# Fitting a nanobody to a peroxiredoxin

A phenylalanine sits on one helix of this peroxiredoxin, offering a flat, greasy ring for a binder to lean on. Beside it lie a proline, an isoleucine and a threonine, with loops and polar side chains farther out. Peroxiredoxins are enzymes that break down peroxides, and the binder here is a 126-residue nanobody.

Target sequence: MTMEKQVPIVTFRTRVRDESISGPNPYRWEDKTTDDYFSGKRVILFSLPGAFTPICSTFQLPDFESLYVEFKKNGIDDIYCLSVNDAFVMNAWGKSQGLKNVKLIPDGSGEFTRKMGMLVAKDNLGFGLRSWRYAAVINNGVVEGWFEEEGFGDNCATDPYGVSSPQNILKCLKAPAFV

Starting nanobody: QVQLVESGGGLVQAGGSLRLSCAASGNISSISLVGWYRQTPGSQRELVATIRYYDGDFAGNTNYVDSVKGRFTISGDNAKNTVYLQMSSLKPEDTAVYYCNLKQPDYTGYDVLDYWGQGTQVTVSS

All structures and binding outcomes below are computer predictions, not measurements. Numbering runs sequentially along each chain and follows no antibody scheme.

The phenylalanine is target F59. At the start, the nanobody meets it with I31 in CDR1, R52 in CDR2, and P105 and V112 in CDR3. Each design mutates the nanobody and is compared with the running best, initially the starting sequence.

## V112I

What does an extra carbon do here? Binder V112 rests against target P54, T58 and F59.

Prediction: The modelled interaction gets stronger, and V112I is carried forward. Isoleucine touches the same residues, probably filling this largely nonpolar patch more fully while keeping valine's branched shape. Elsewhere, binder Y110 loses contact with target C156 and A157.

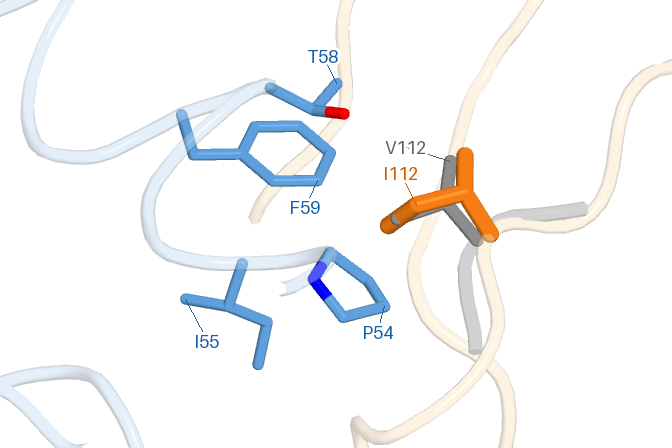
V112I beside target P54, I55, T58 and F59, with the old side chain in gray, the new one in orange and target residues in blue. Each close-up shows one of several predicted models, with close polar atoms joined by dashes; the text counts only contacts that most of the models share.

## Y110W

How does a larger ring fare in CDR3? In the running best, binder Y110 lies against target L125, T158 and D159, and hydrogen-bonds to K122 and the T158 backbone.

Prediction: Predicted affinity rises, so Y110W joins the running best. Tryptophan keeps the packing, extends to target P49, T53 and F127, and trades the old hydrogen bonds for one to the A157 backbone. Its broad ring seems to reach hydrophobic surface that tyrosine leaves uncovered.

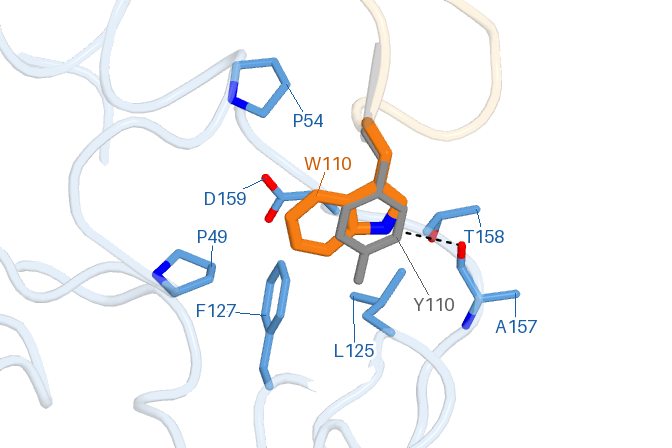
Y110W among target P49, L125, F127, A157, T158 and D159.

## L33P+G109A

What happens when two positions lose backbone freedom? Binder L33 only grazes target F59, while G109 brushes P54, I55 and D159.

Prediction: The pair is predicted to impair binding and is dropped. P33 packs against target F59, but A109 has no lasting contact. Binder I31 and R52 lose their packing on F59, and Y54 its hydrogen bond to target S165. New contacts from binder K103 and Y107 suggest the loops have shifted, though neither mutation can be singled out.

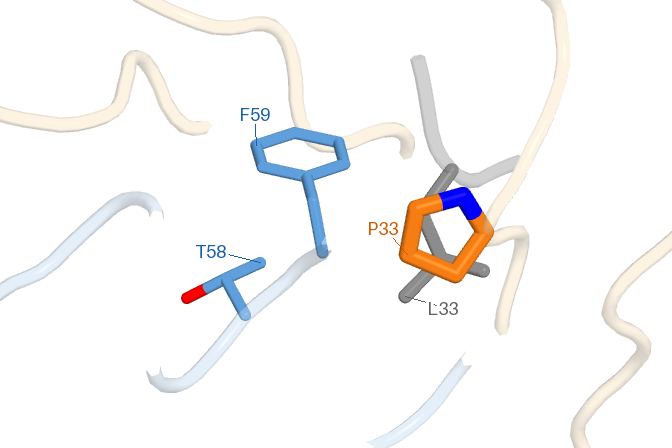
L33P near target T58 and F59.

## P105L

Is there room for a longer hydrophobic side chain? Binder P105 sits against target I55 and F59.

Prediction: Predicted affinity falls sharply, and proline stays. Leucine touches the same residues, but binder W110 loses its hydrogen bond to the target A157 backbone. The added bulk may push CDR3 out of position.

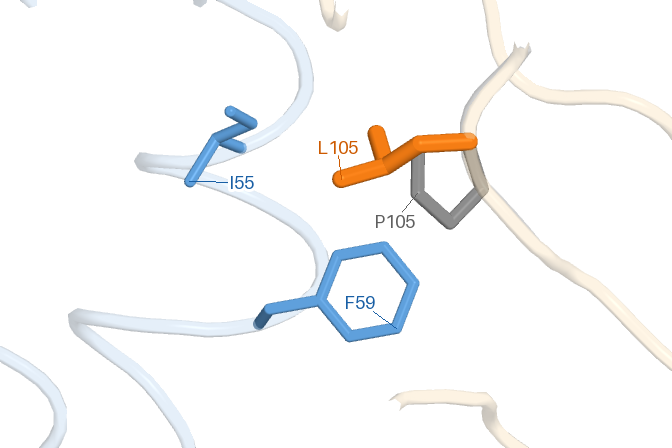
P105L against target I55 and F59.

## T108Y+W110Y

What about tyrosines at both 108 and 110? Binder T108 makes a backbone-to-backbone hydrogen bond with target D159, and W110 stretches from P49 and F127 to the loop around T158.

Prediction: The modelled interaction gets weaker, leaving the running best unchanged. Y108 keeps the backbone bond, which needs no particular side chain. Y110 loses target P49, T53, F127 and the A157 hydrogen bond. That fits the earlier advantage of tryptophan, although T108Y may also contribute.

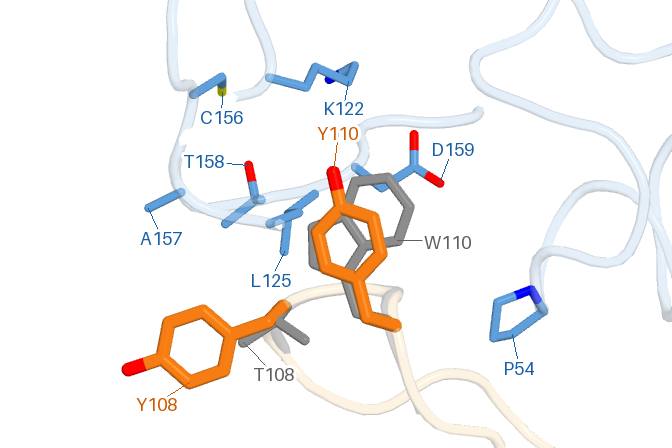
T108Y+W110Y with target K122, L125, A157, T158 and D159.

## Y107S+W110K

Can polar side chains stand in for two aromatics? Binder Y107 skims target T158, whereas W110 packs widely, including against L125 and F127.

Prediction: The predicted effect is strongly negative, and neither mutation is kept. S107 remains peripheral. K110 holds the target A157 backbone bond but packs only against L125 and A157. A thin, charged chain is probably a poor substitute for the ring, though the serine's share is unknown.

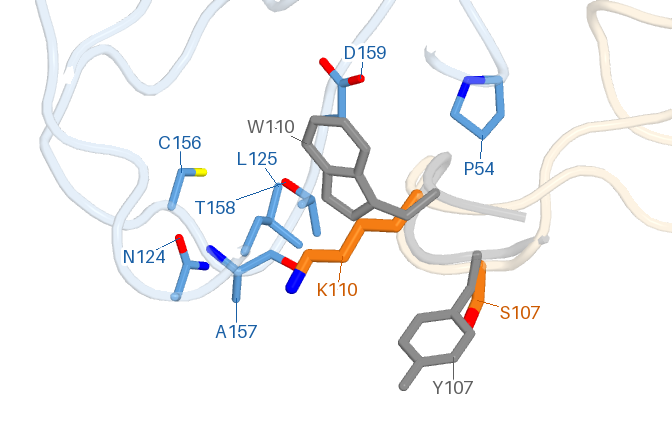
Y107S+W110K near target L125, A157, T158 and D159.

## G109P+I112L

How does CDR3 take a proline and a differently branched side chain? Binder G109 lightly touches target P54, I55 and D159, and I112 covers P54, T58 and F59.

Prediction: Predicted affinity decreases steeply, and the design is discarded. The nanobody cannot be placed reliably, so there are no contacts to interpret. Proline may forbid a loop shape that glycine allows, but leucine could matter too.

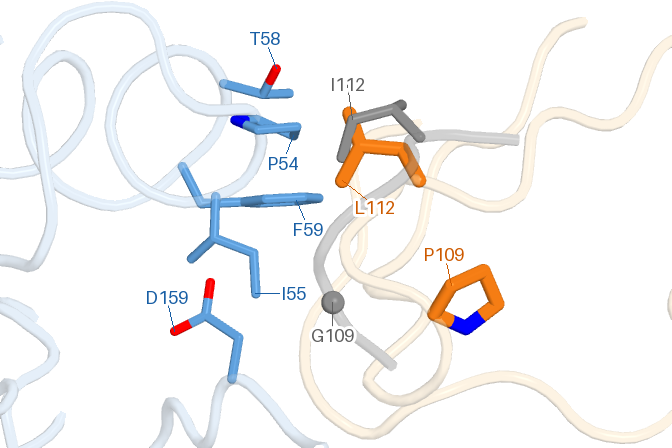
G109P+I112L with target P54, I55, T58, F59 and D159.

## S32Y+L33I

What comes of reshaping CDR1? Binder S32 and L33 each make only glancing contact with target F59.

Prediction: Together they are predicted to improve binding, and both enter the running best. Y32 stays at the margin, while I33 packs against target T58 and F59. In CDR2, binder Y54 gains target G162 and N168 and binder A59 reaches Q167, though R52 leaves F59. Closer packing on the helix is a plausible cause, but the credit belongs to the pair.

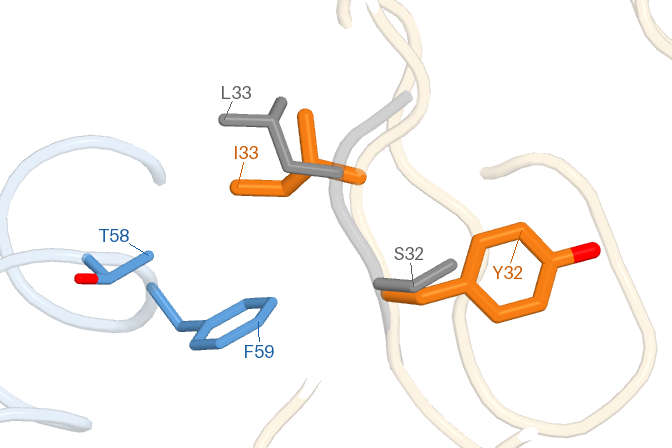
S32Y+L33I beside target T58 and F59.

## Q104L

Does a greasier neighbor suit the phenylalanine? Binder Q104 has little contact with target F59.

Prediction: Predicted affinity falls, so glutamine remains. Leucine gets no better grip on the ring, and binder A59 loses target Q167. These small changes do not clearly explain the drop.

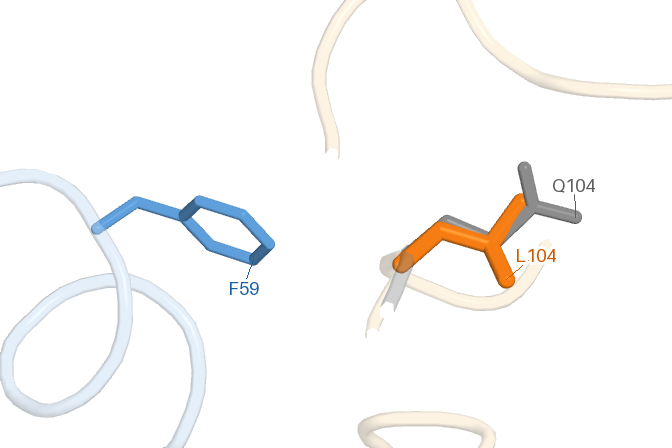
Q104L near target F59.

## Y107R

What does a positive charge do at 107? Binder Y107 just brushes target T158.

Prediction: The modelled interaction is about as strong as before, and the running best stands. Arginine is equally peripheral, which probably explains the tolerance. Binder Y54 loses target G162 and binder A59 loses Q167, at little apparent cost.

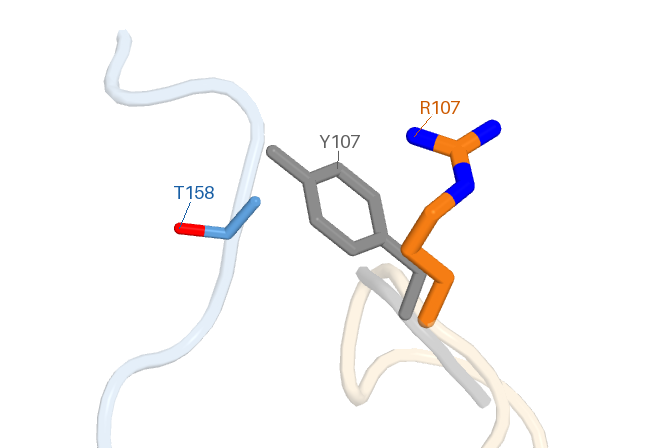
Y107R near target T158.

## Y54K+I112L

How does a lysine in CDR2 combine with leucine at 112? Binder Y54 lies along target G162, S165, Q167 and N168, hydrogen-bonding to S165 and the G162 backbone. Binder I112 meets target P54, T58 and F59.

Prediction: The predicted effect is negative, and the pair is set aside. K54 touches target Y161 and S165 without those hydrogen bonds, and L112 lets go of P54. Binder A59 and N61 also lose packing. Leucine's shape may fit the helix less well, but the two effects cannot be separated.

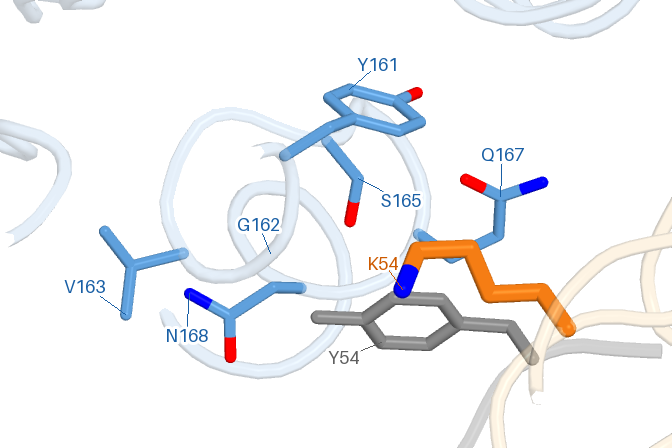
Y54K with target Y161, G162, S165, Q167 and N168.

## P105A

Does the proline ring itself matter? Binder P105 contacts target I55 and F59.

Prediction: Predicted affinity is essentially unchanged, and proline is retained. Alanine keeps target I55 and gives up F59. Set beside the leucine result, this suggests that compactness matters more than the ring.

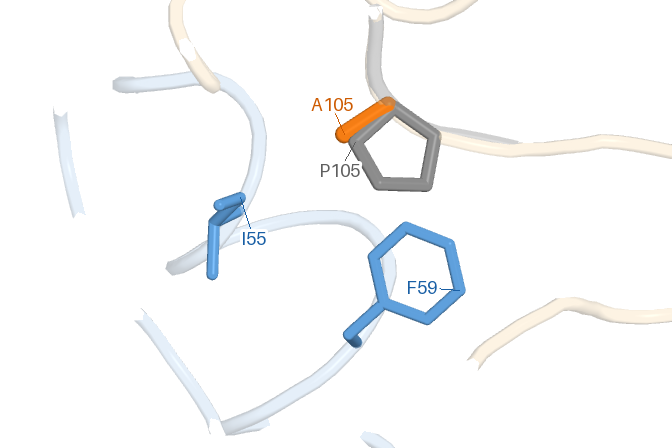
P105A beside target I55 and F59.

## Y54S+W110H

What if two large aromatics shrink? Binder Y54 spans target G162, S165, Q167 and N168, while W110 reaches P49, T53 and F127 as well as L125 and the T158 loop.

Prediction: This is predicted to impair binding and is not adopted. S54 merely grazes target Q167. H110 keeps L125, T158, D159 and the A157 backbone bond, but falls short of P49, T53 and F127. Lost coverage again offers an explanation, with the serine's part unresolved.

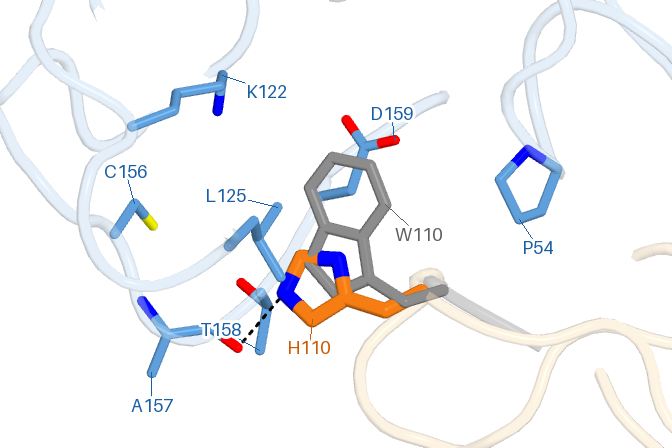
W110H with target L125, A157, T158 and D159.

## I112R

Can arginine's long chain do the job of isoleucine? Binder I112 packs against target P54, T58 and F59.

Prediction: The modelled interaction weakens, and isoleucine stays. Arginine retains only target T58, and its charge likely suits the nonpolar patch poorly. Binder W110 picks up target K122, but binder Y54 and A59 shed contacts.

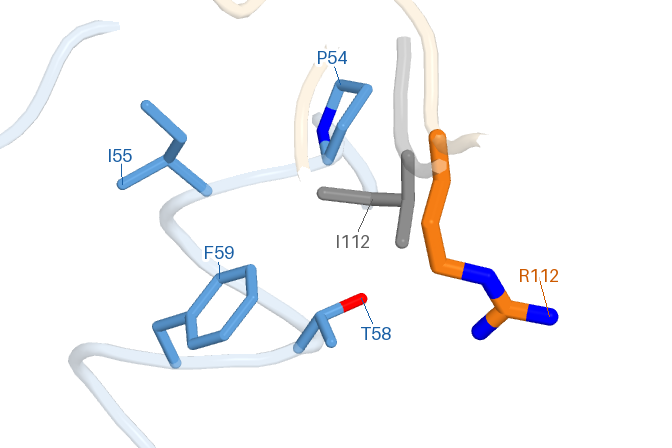
I112R beside target P54, T58 and F59.

## D111T

Does the negative charge between W110 and I112 count? Binder D111 has only slight contact with target P54.

Prediction: The predicted effect is roughly neutral, so the running best holds. Threonine is just as marginal, and binder A59 loses target Q167. The charge appears to contribute little here.

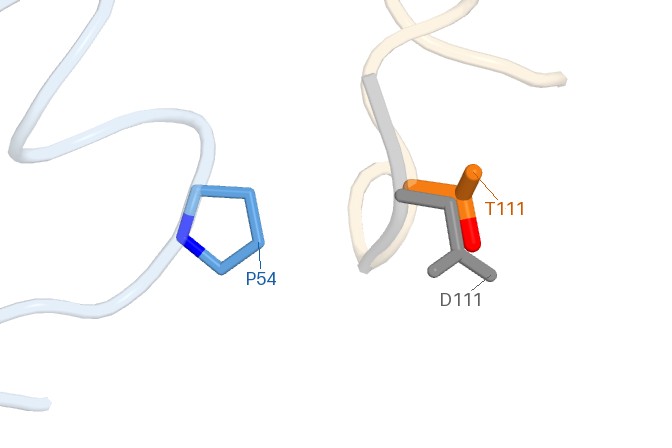
D111T near target P54.

## I33V+P105S

What follows from trimming two neighbors of the phenylalanine? Binder I33 packs on target T58 and F59, and P105 on I55 and F59.

Prediction: Predicted affinity decreases, and both mutations are dropped. V33 only skims target F59, S105 keeps just I55, and CDR2 loses some packing. Alanine at 105 gave up F59 without evident cost, so the shorter valine or serine's polarity may be responsible.

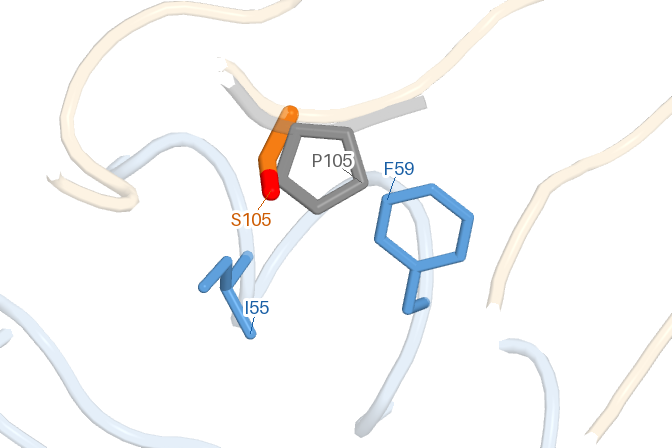
P105S beside target I55 and F59.

## Y54A

What is the CDR2 tyrosine worth by itself? Binder Y54 hydrogen-bonds to target S165 and the G162 backbone, and also lies against Q167 and N168.

Prediction: Predicted affinity stays about level, and tyrosine remains in the running best. Alanine touches only target Q167, while binder D55 forms a new, possibly compensating salt bridge with target K171. The earlier losses with Y54K and Y54S therefore cannot simply be blamed on removing the tyrosine.

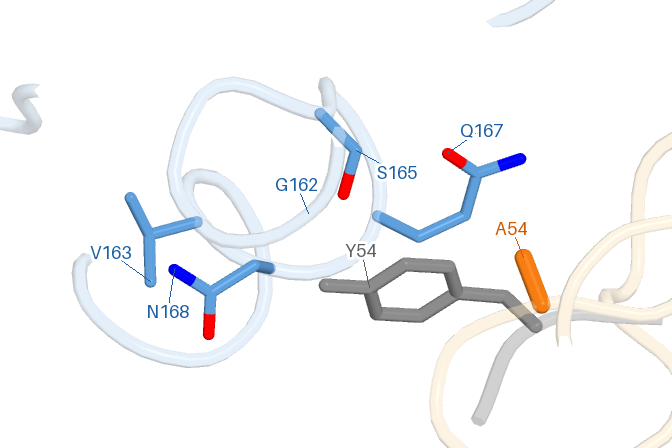
Y54A with target G162, S165, Q167 and N168.

## What this target wants

The overall best design carries S32Y+L33I+Y110W+V112I. It is predicted to bind far better than the start, with a confidently modelled interface.

Final sequence: QVQLVESGGGLVQAGGSLRLSCAASGNISSIYIVGWYRQTPGSQRELVATIRYYDGDFAGNTNYVDSVKGRFTISGDNAKNTVYLQMSSLKPEDTAVYYCNLKQPDYTGWDILDYWGQGTQVTVSS

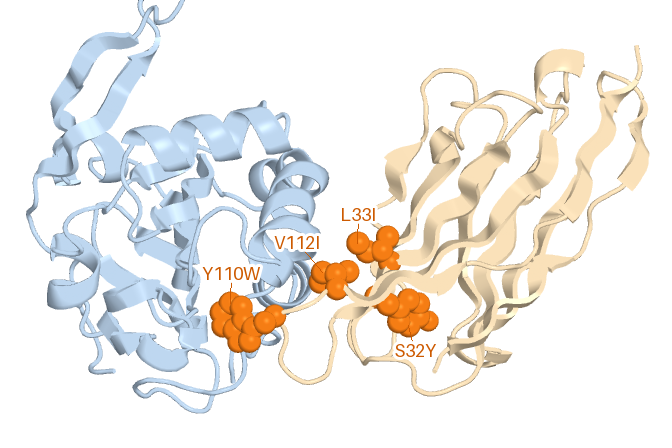
The whole final complex, with the target in pale blue, the binder in pale orange and side chains that differ from the start as orange spheres.

The predictions favor close hydrophobic packing around target F59. Binder I31 and I33 supply it from CDR1, the latter introduced together with Y32. In CDR3, isoleucine is favored at 112, and a compact proline or alanine at 105. Position 110 does best with tryptophan, which reaches target P49, T53 and F127 while bonding to the A157 backbone.

Polar contacts complete the modelled interface: binder R52 with target D63, binder N61 with target S66, and the backbones of binder T108 and target D159. The first two were never mutated, so their worth is untested. Binder 54, 107 and 111 each tolerate at least one very different side chain.

The predictions argue against bulk at 105, arginine at 112, leucine at 104 and smaller side chains at 110. They also counsel caution about replacing G109, although those changes only came in pairs.